Engineer: The target is polygalacturonase from Helianthus annuus: MAVLATLNLHGNRISGKLPATLMNSSISILNLSRNAIEGNIPDVFGPRSYFMMMDLSHNNLKGPIPKTITSATYIGHLDLSYNHLCGAIPAVSWFEHLEASSFVNNDCLCGKPLKSC
The starting minibinder is: GAIYIQLIFEREGRPDIRANIEFYPADGEMPADADDVLEAAVDAIEEFASAAYELVASSDGADYELEYEAEADDDDDDDVEVKLRLRLRRRRR

Modelled complex:
Amino acid sequence: MAVLATLNLHGNRISGKLPATLMNSSISILNLSRNAIEGNIPDVFGPRSYFMMMDLSHNNLKGPIPKTITSATYIGHLDLSYNHLCGAIPAVSWFEHLEASSFVNNDCLCGKPLKSC
Amino acid sequence: GAIYIQLIFEREGRPDIRANIEFYPADGEMPADADDVLEAAVDAIEEFASAAYELVASSDGADYELEYEAEADDDDDDDVEVKLRLRLRRRRR
């Protein structure tokens, strides 16, 4: 039986770090926007990542966008805006559907769709 | 129908944290009743509840224990809609 699974924790003032088990789960739609989550995005995405939508905007995330996110090819909507992320945005073809608004208001993200590094 | 599960993390002197977990059948077919739907989703429910628990518990620096609370929903006609509300209270030391 195929199901779409949503986990929505939007707007809860959650702090602390993202668990690797959450990011390596079978969730389809993840909304953690508008919390106080800190630390790095775990670099644990793989071919079994079924995320179709992931909103991590408006948190205190730092560090790079993990390279393994390129394996999460089902993502149709990603929002990492309003965090403290830094580094090069992964250059993968499915990112062509993402707008600059998904990456704005971070510390030092660079690369398409933003300015070059 | 869909399965709706709400986890409510109760914290003394602070607003509850609510995690909403929803499952929708992707192929449009529904199991015969709510028990079959829950049985098919058990592993996914445990996975998602564990992820939400880990996030909230690490945020508070605390453990929570499950206080069972099932809110029975209407299964109007032949529609199957399961809604569960599970309360988690901060564990005392």

Analyst: All structures and binding outcomes here are computed predictions, and none has been measured.

Engineer: Is binding preserved with R11Y, E22P and F48N in the binder?

Analyst: No, predicted binding is reduced, and the complex cannot be modelled reliably. Binder Glu22 makes a backbone hydrogen bond with target Thr6, and proline lacks the NH for strand pairing. Polar asparagine also seems ill suited to replace Phe48 against target Ala5, Ser26 and Ile27. Either could be responsible.

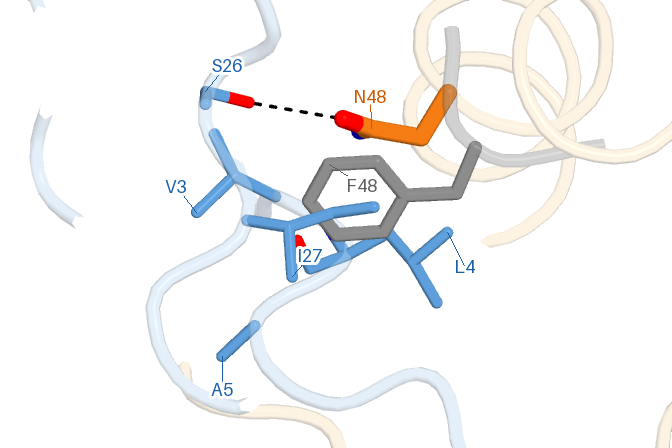
F48N near target Ala5, Ser26 and Ile27, with the old side chain gray, the new one orange and target residues blue. In every panel, a dashed line is a polar contact in that particular model; the text goes by what most predictions agree on, which may be fewer bonds.

Engineer: Do I17Y and A19L improve recognition?

Analyst: No, predicted recognition worsens, with no dependable pose. In the binder's second strand, Ile17 rests on target Asn12 and Ile14, and Ala19 on target Leu9. Larger side chains may crowd this stretch.

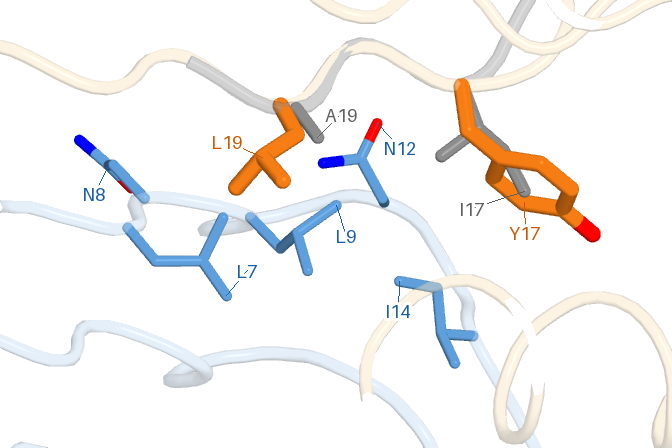
I17Y and A19L superimposed near target Leu9, Asn12 and Ile14.

Engineer: Up, down or flat after A51P?

Analyst: Up, by prediction, so this becomes the current lead. Helix position 51 loses its contact with target Leu22 as the binder shifts. Binder Val37, Ala41 and Ala44 now reach target Ala5, Leu7 and Leu22, while Ala26 releases target Ala2. Proline may help by reshaping the helix.

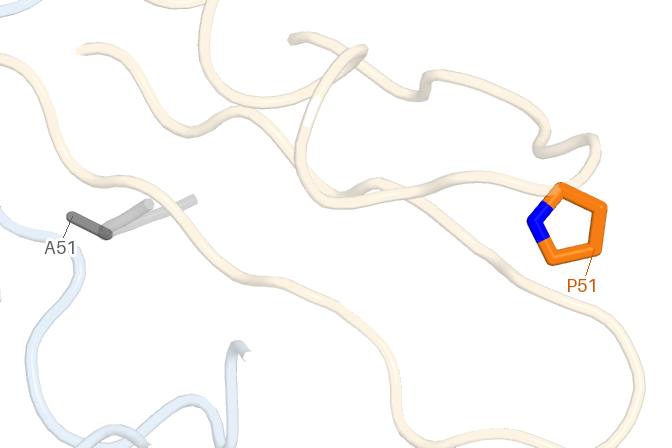
A51P, with the two binders superimposed.

Engineer: Would a mutant with E22I and F23L beat the current lead?

Analyst: Most likely, yes, and both swaps carry forward. Binder Ile22 keeps the backbone bond to target Thr6, and Leu23 touches target Val3 as well as Ala5. The pose moves again, giving up those new helix contacts but rejoining binder Ala26 to target Ala2. Isoleucine suits strands and leucine may fit better, though their contributions cannot be separated.

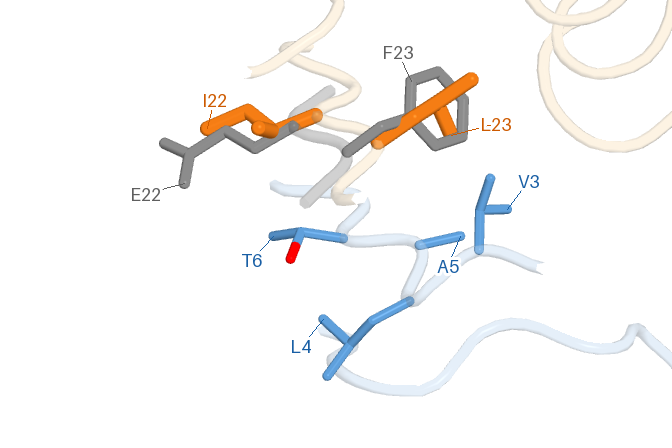
F23L and E22I beside target Val3, Ala5 and Thr6.

Engineer: Does Y24A tend to improve or spoil binding?

Analyst: Neither, in the prediction, so the current lead stays. Alanine loses the ring's packing against target Leu4 but keeps the backbone bond to it, and binder Ala26 picks up target Val3. The ring appears dispensable.

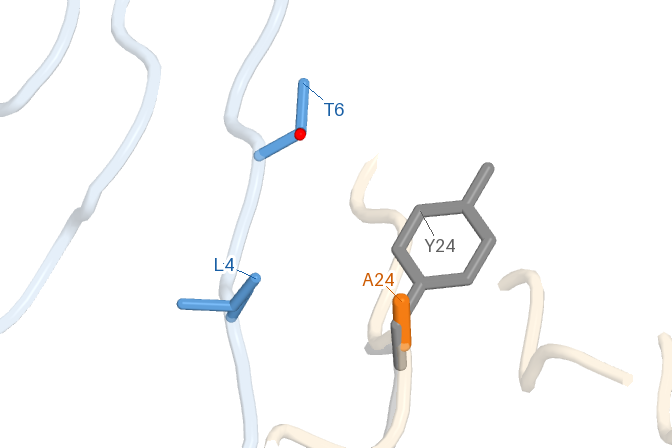
Y24A beside target Leu4 and Thr6.

Engineer: Say whether A44H, A52N and L66V raise binding.

Analyst: They don't; predicted binding falls sharply and no reliable pose emerges. Binder Ala52 only grazes target Leu9, while Ala44 and Leu66 have no lasting target contact. The swaps might disturb the binder's own packing, but the contacts don't settle it.

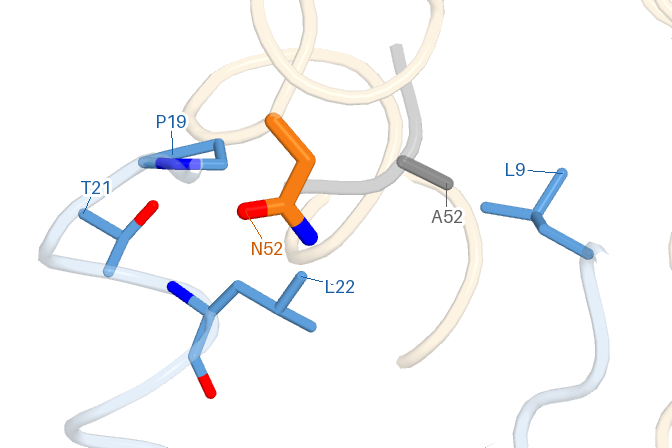
A52N superimposed near target Leu9, Pro19 and Leu22.

Engineer: Does binding survive E47K, L55M and S59F?

Analyst: It is predicted to be greatly reduced. Binder Lys47 loses glutamate's hydrogen bond to target Ser26, and Phe59 cannot make serine's bonds to target Ser15. Met55 still finds a hydrophobic patch around target Pro19 and Leu32, so the lost polar contacts are the likelier cause.

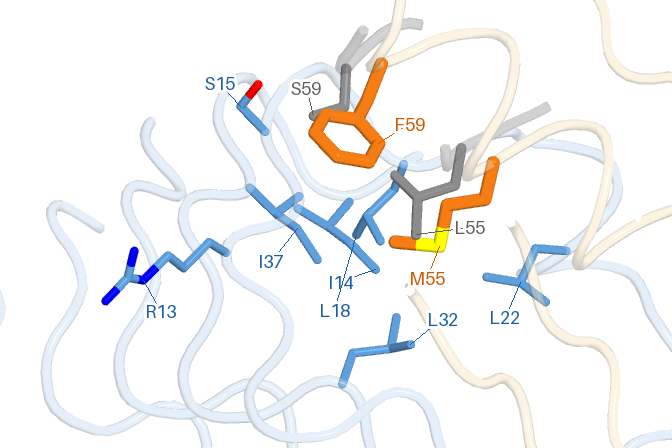
L55M and S59F near target Ile14, Ser15 and Leu32.

Engineer: Do R18N, I21N and E54M improve recognition?

Analyst: No, modelled recognition is far worse, with no trustworthy pose. Asparagine puts a polar group where binder Ile21 covers target Leu7, and methionine cannot replace Glu54's hydrogen bond to target Thr21. Binder Arg18 bonds to target Asn12 through its backbone, so that swap's effect is less clear.

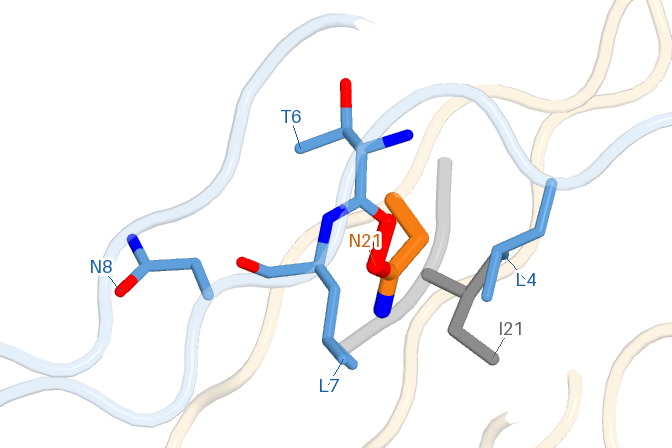
I21N near target Thr6, Leu7 and Asn8.

Engineer: Up, down or flat after I22H, L23M and F48I?

Analyst: Far down in the prediction, which cannot place the binder with confidence. Binder Leu23 and Phe48 both press on target Ala5, so changing them together may undo the packing between strand and helix. The share due to His22 is unknown.

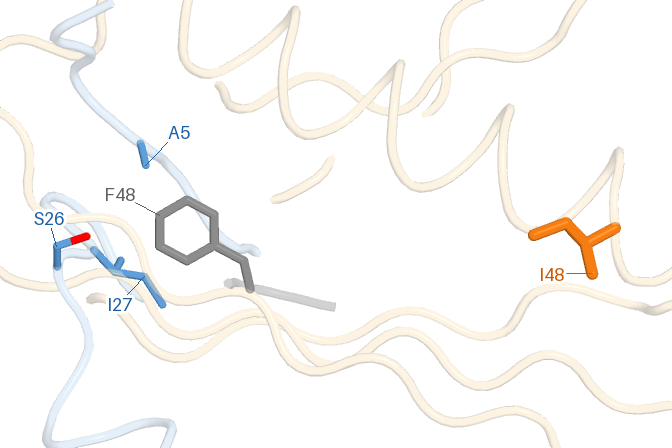
F48I superimposed near target Ala5, Ser26 and Ile27.

Engineer: Would I21M beat the current lead?

Analyst: Probably not; it is expected to fall short. Methionine still touches target Leu7, but binder Leu23 loses target Val3 and Ala26 loses target Ala2. Branched isoleucine may hold the strand in place better than a flexible chain.

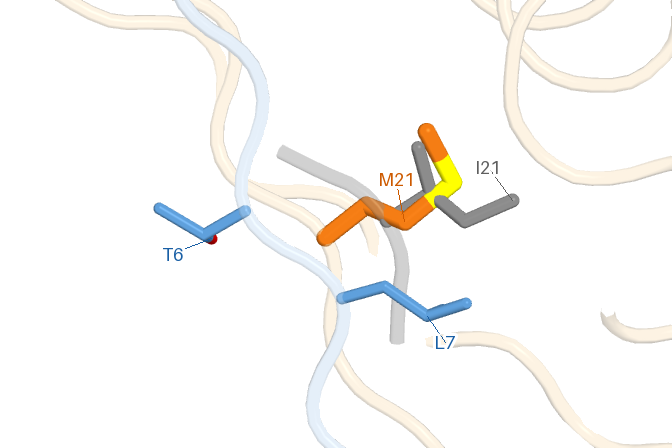
I21M beside target Thr6 and Leu7.

Engineer: Does I21M together with S58D improve or spoil binding?

Analyst: It tends to spoil predicted binding. Neither serine nor aspartate at binder position 58 holds a target contact. The packing on target Val3 and the bond to target Ala2 go again, suggesting methionine is the problem.

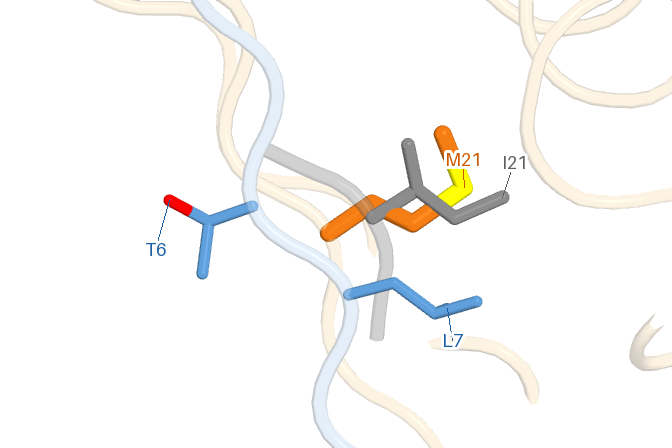
I21M in the double mutant, beside target Thr6 and Leu7.

Engineer: Say whether Y24W and P25E raise binding.

Analyst: They don't; they lower computed binding a great deal. Tryptophan keeps tyrosine's contacts with target Leu4, but Glu25 loses proline's packing on target Met1. The binder shifts and its Ala26 leaves target Ala2. Proline may shape the end of the strand, though tryptophan's bulk could also matter.

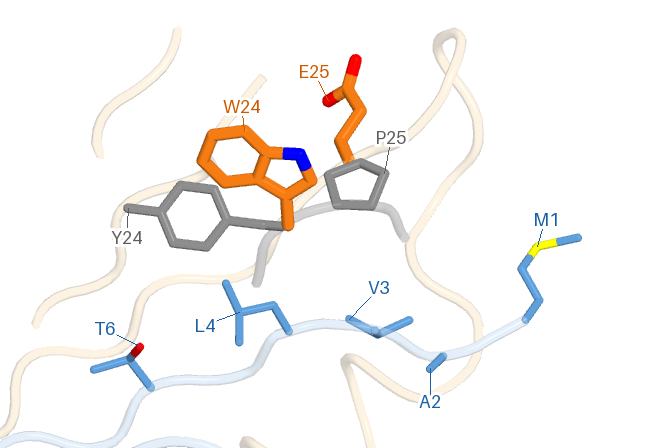
Y24W and P25E near target Met1, Ala2 and Leu4.

Engineer: Is binding preserved with R11L, N20Y and A40T?

Analyst: No, it is predicted to weaken. Binder Tyr20 keeps the backbone bond to target Asn8, but Thr40 loses alanine's contact with target Met1, and Leu11 loses arginine's faint touch on target Asn12. The pose shifts, breaking the bond to target Ala2. No single swap can be blamed.

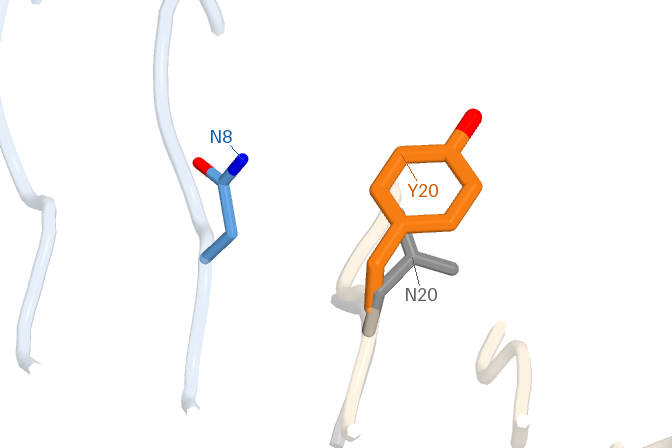
N20Y beside target Asn8.

Engineer: Do A26M and S59H improve recognition?

Analyst: No, predicted recognition worsens. Binder Met26 keeps target Ala2 and adds target Val3 and Leu4, while His59 retains the hydrogen bonds to target Ser15. These contacts don't explain the decline.

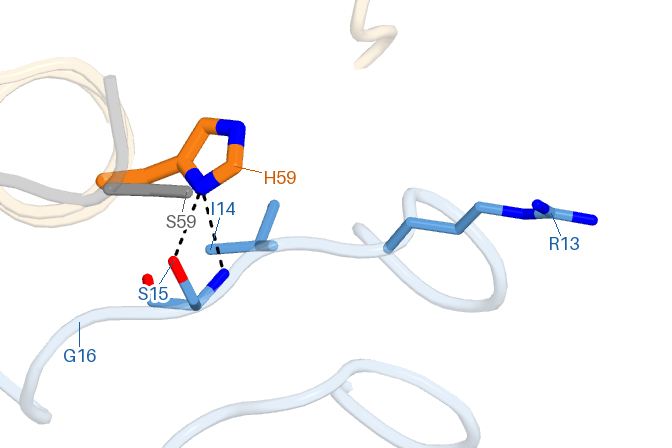
S59H beside target Ile14 and Ser15.

Engineer: Up, down or flat after D16L and E47A?

Analyst: Steeply down, as modelled. Binder position 16 just brushes target Asn12 either way. Ala47 loses the hydrogen bond to target Ser26 and meets target Pro19 as the binder moves, pulling Phe48 off target Ala5. Together with the Lys47 mutant, this suggests glutamate anchors the helix, though neither changes it alone.

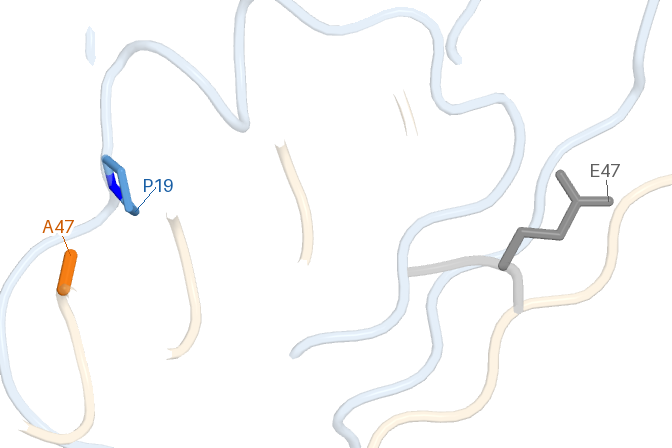
E47A near target Pro19, with the binders superimposed.

Engineer: Would N20Y, I22M and P51L beat the current lead?

Analyst: Most likely, yes, and this mutant replaces it. Binder Tyr20 and Met22 keep their backbone bonds to target Asn8 and Thr6. Pro51, which by now touches target Leu22 again, gives way to a leucine that also reaches target Ser25 and Ile27. Filling that largely hydrophobic patch plausibly helps, though the swap is not isolated.

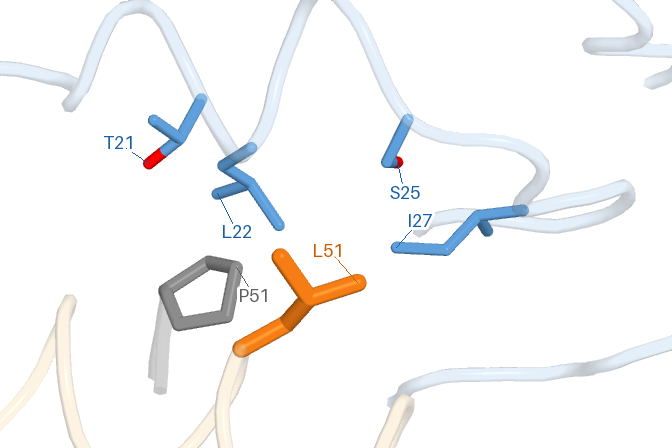
P51L beside target Leu22, Ser25 and Ile27.

Engineer: Does Q6P tend to improve or spoil binding?

Analyst: The prediction is that it spoils it. Binder position 6, in the first strand, has no stable target contact before or after. Yet binder Ile21 loses target Leu7, and Ala26 and Ala44 lose target Val3, even as Tyr20 gains contact with target Asn8. Proline probably distorts the supporting sheet.

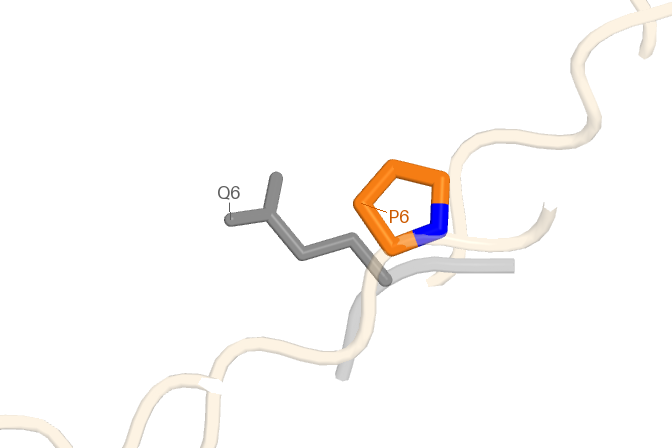
Q6P in the binder.

Engineer: Which design comes out best overall?

Analyst: The one carrying N20Y, E22M, F23L and A51L relative to the start. Its predicted binding is far better, with a confidently modelled interface: GAIYIQLIFEREGRPDIRAYIMLYPADGEMPADADDVLEAAVDAIEEFASLAYELVASSDGADYELEYEAEADDDDDDDVEVKLRLRLRRRRR

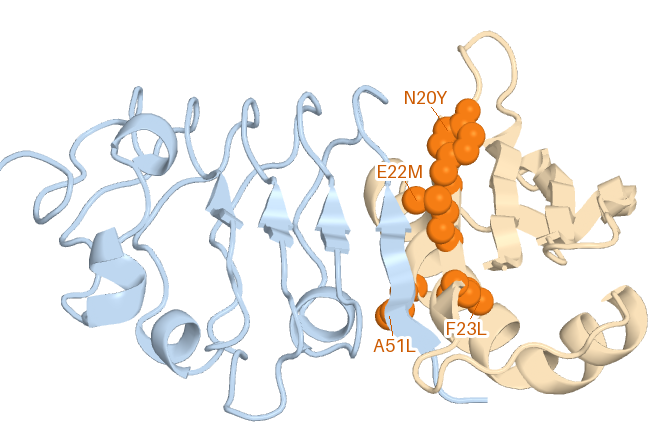
The final complex, with the target pale blue, the binder pale orange and side chains that differ from the start as orange spheres.

Engineer: What does this target want from a binder?

Analyst: The predictions favor a strand paired along the target's N-terminal stretch. Binder positions 20, 22, 24 and 26 make backbone bonds to target Asn8, Thr6, Leu4 and Ala2, and the first three tolerate different side chains. Alongside them, the preference is for aliphatic packing: binder Ile17, a small Ala19, branched Ile21 on target Leu7, and Leu23 on target Val3 and Ala5.

On the helix, they favor hydrophobic Phe48, Leu51 and Leu55 over the target surface that includes Ile27, Leu22 and Ile14. Polar binder Glu47, Glu54 and Ser59 add hydrogen bonds to target Ser26, Thr21 and Ser15.

They disfavor proline at binder positions 6 and 22, methionine at 21, polar replacements at 21 and 48, extra bulk at 17 and 19, and loss of Pro25 or the helix's hydrogen bonds. Apart from Pro6 and Met21, those cautions rest on combined swaps and are less certain.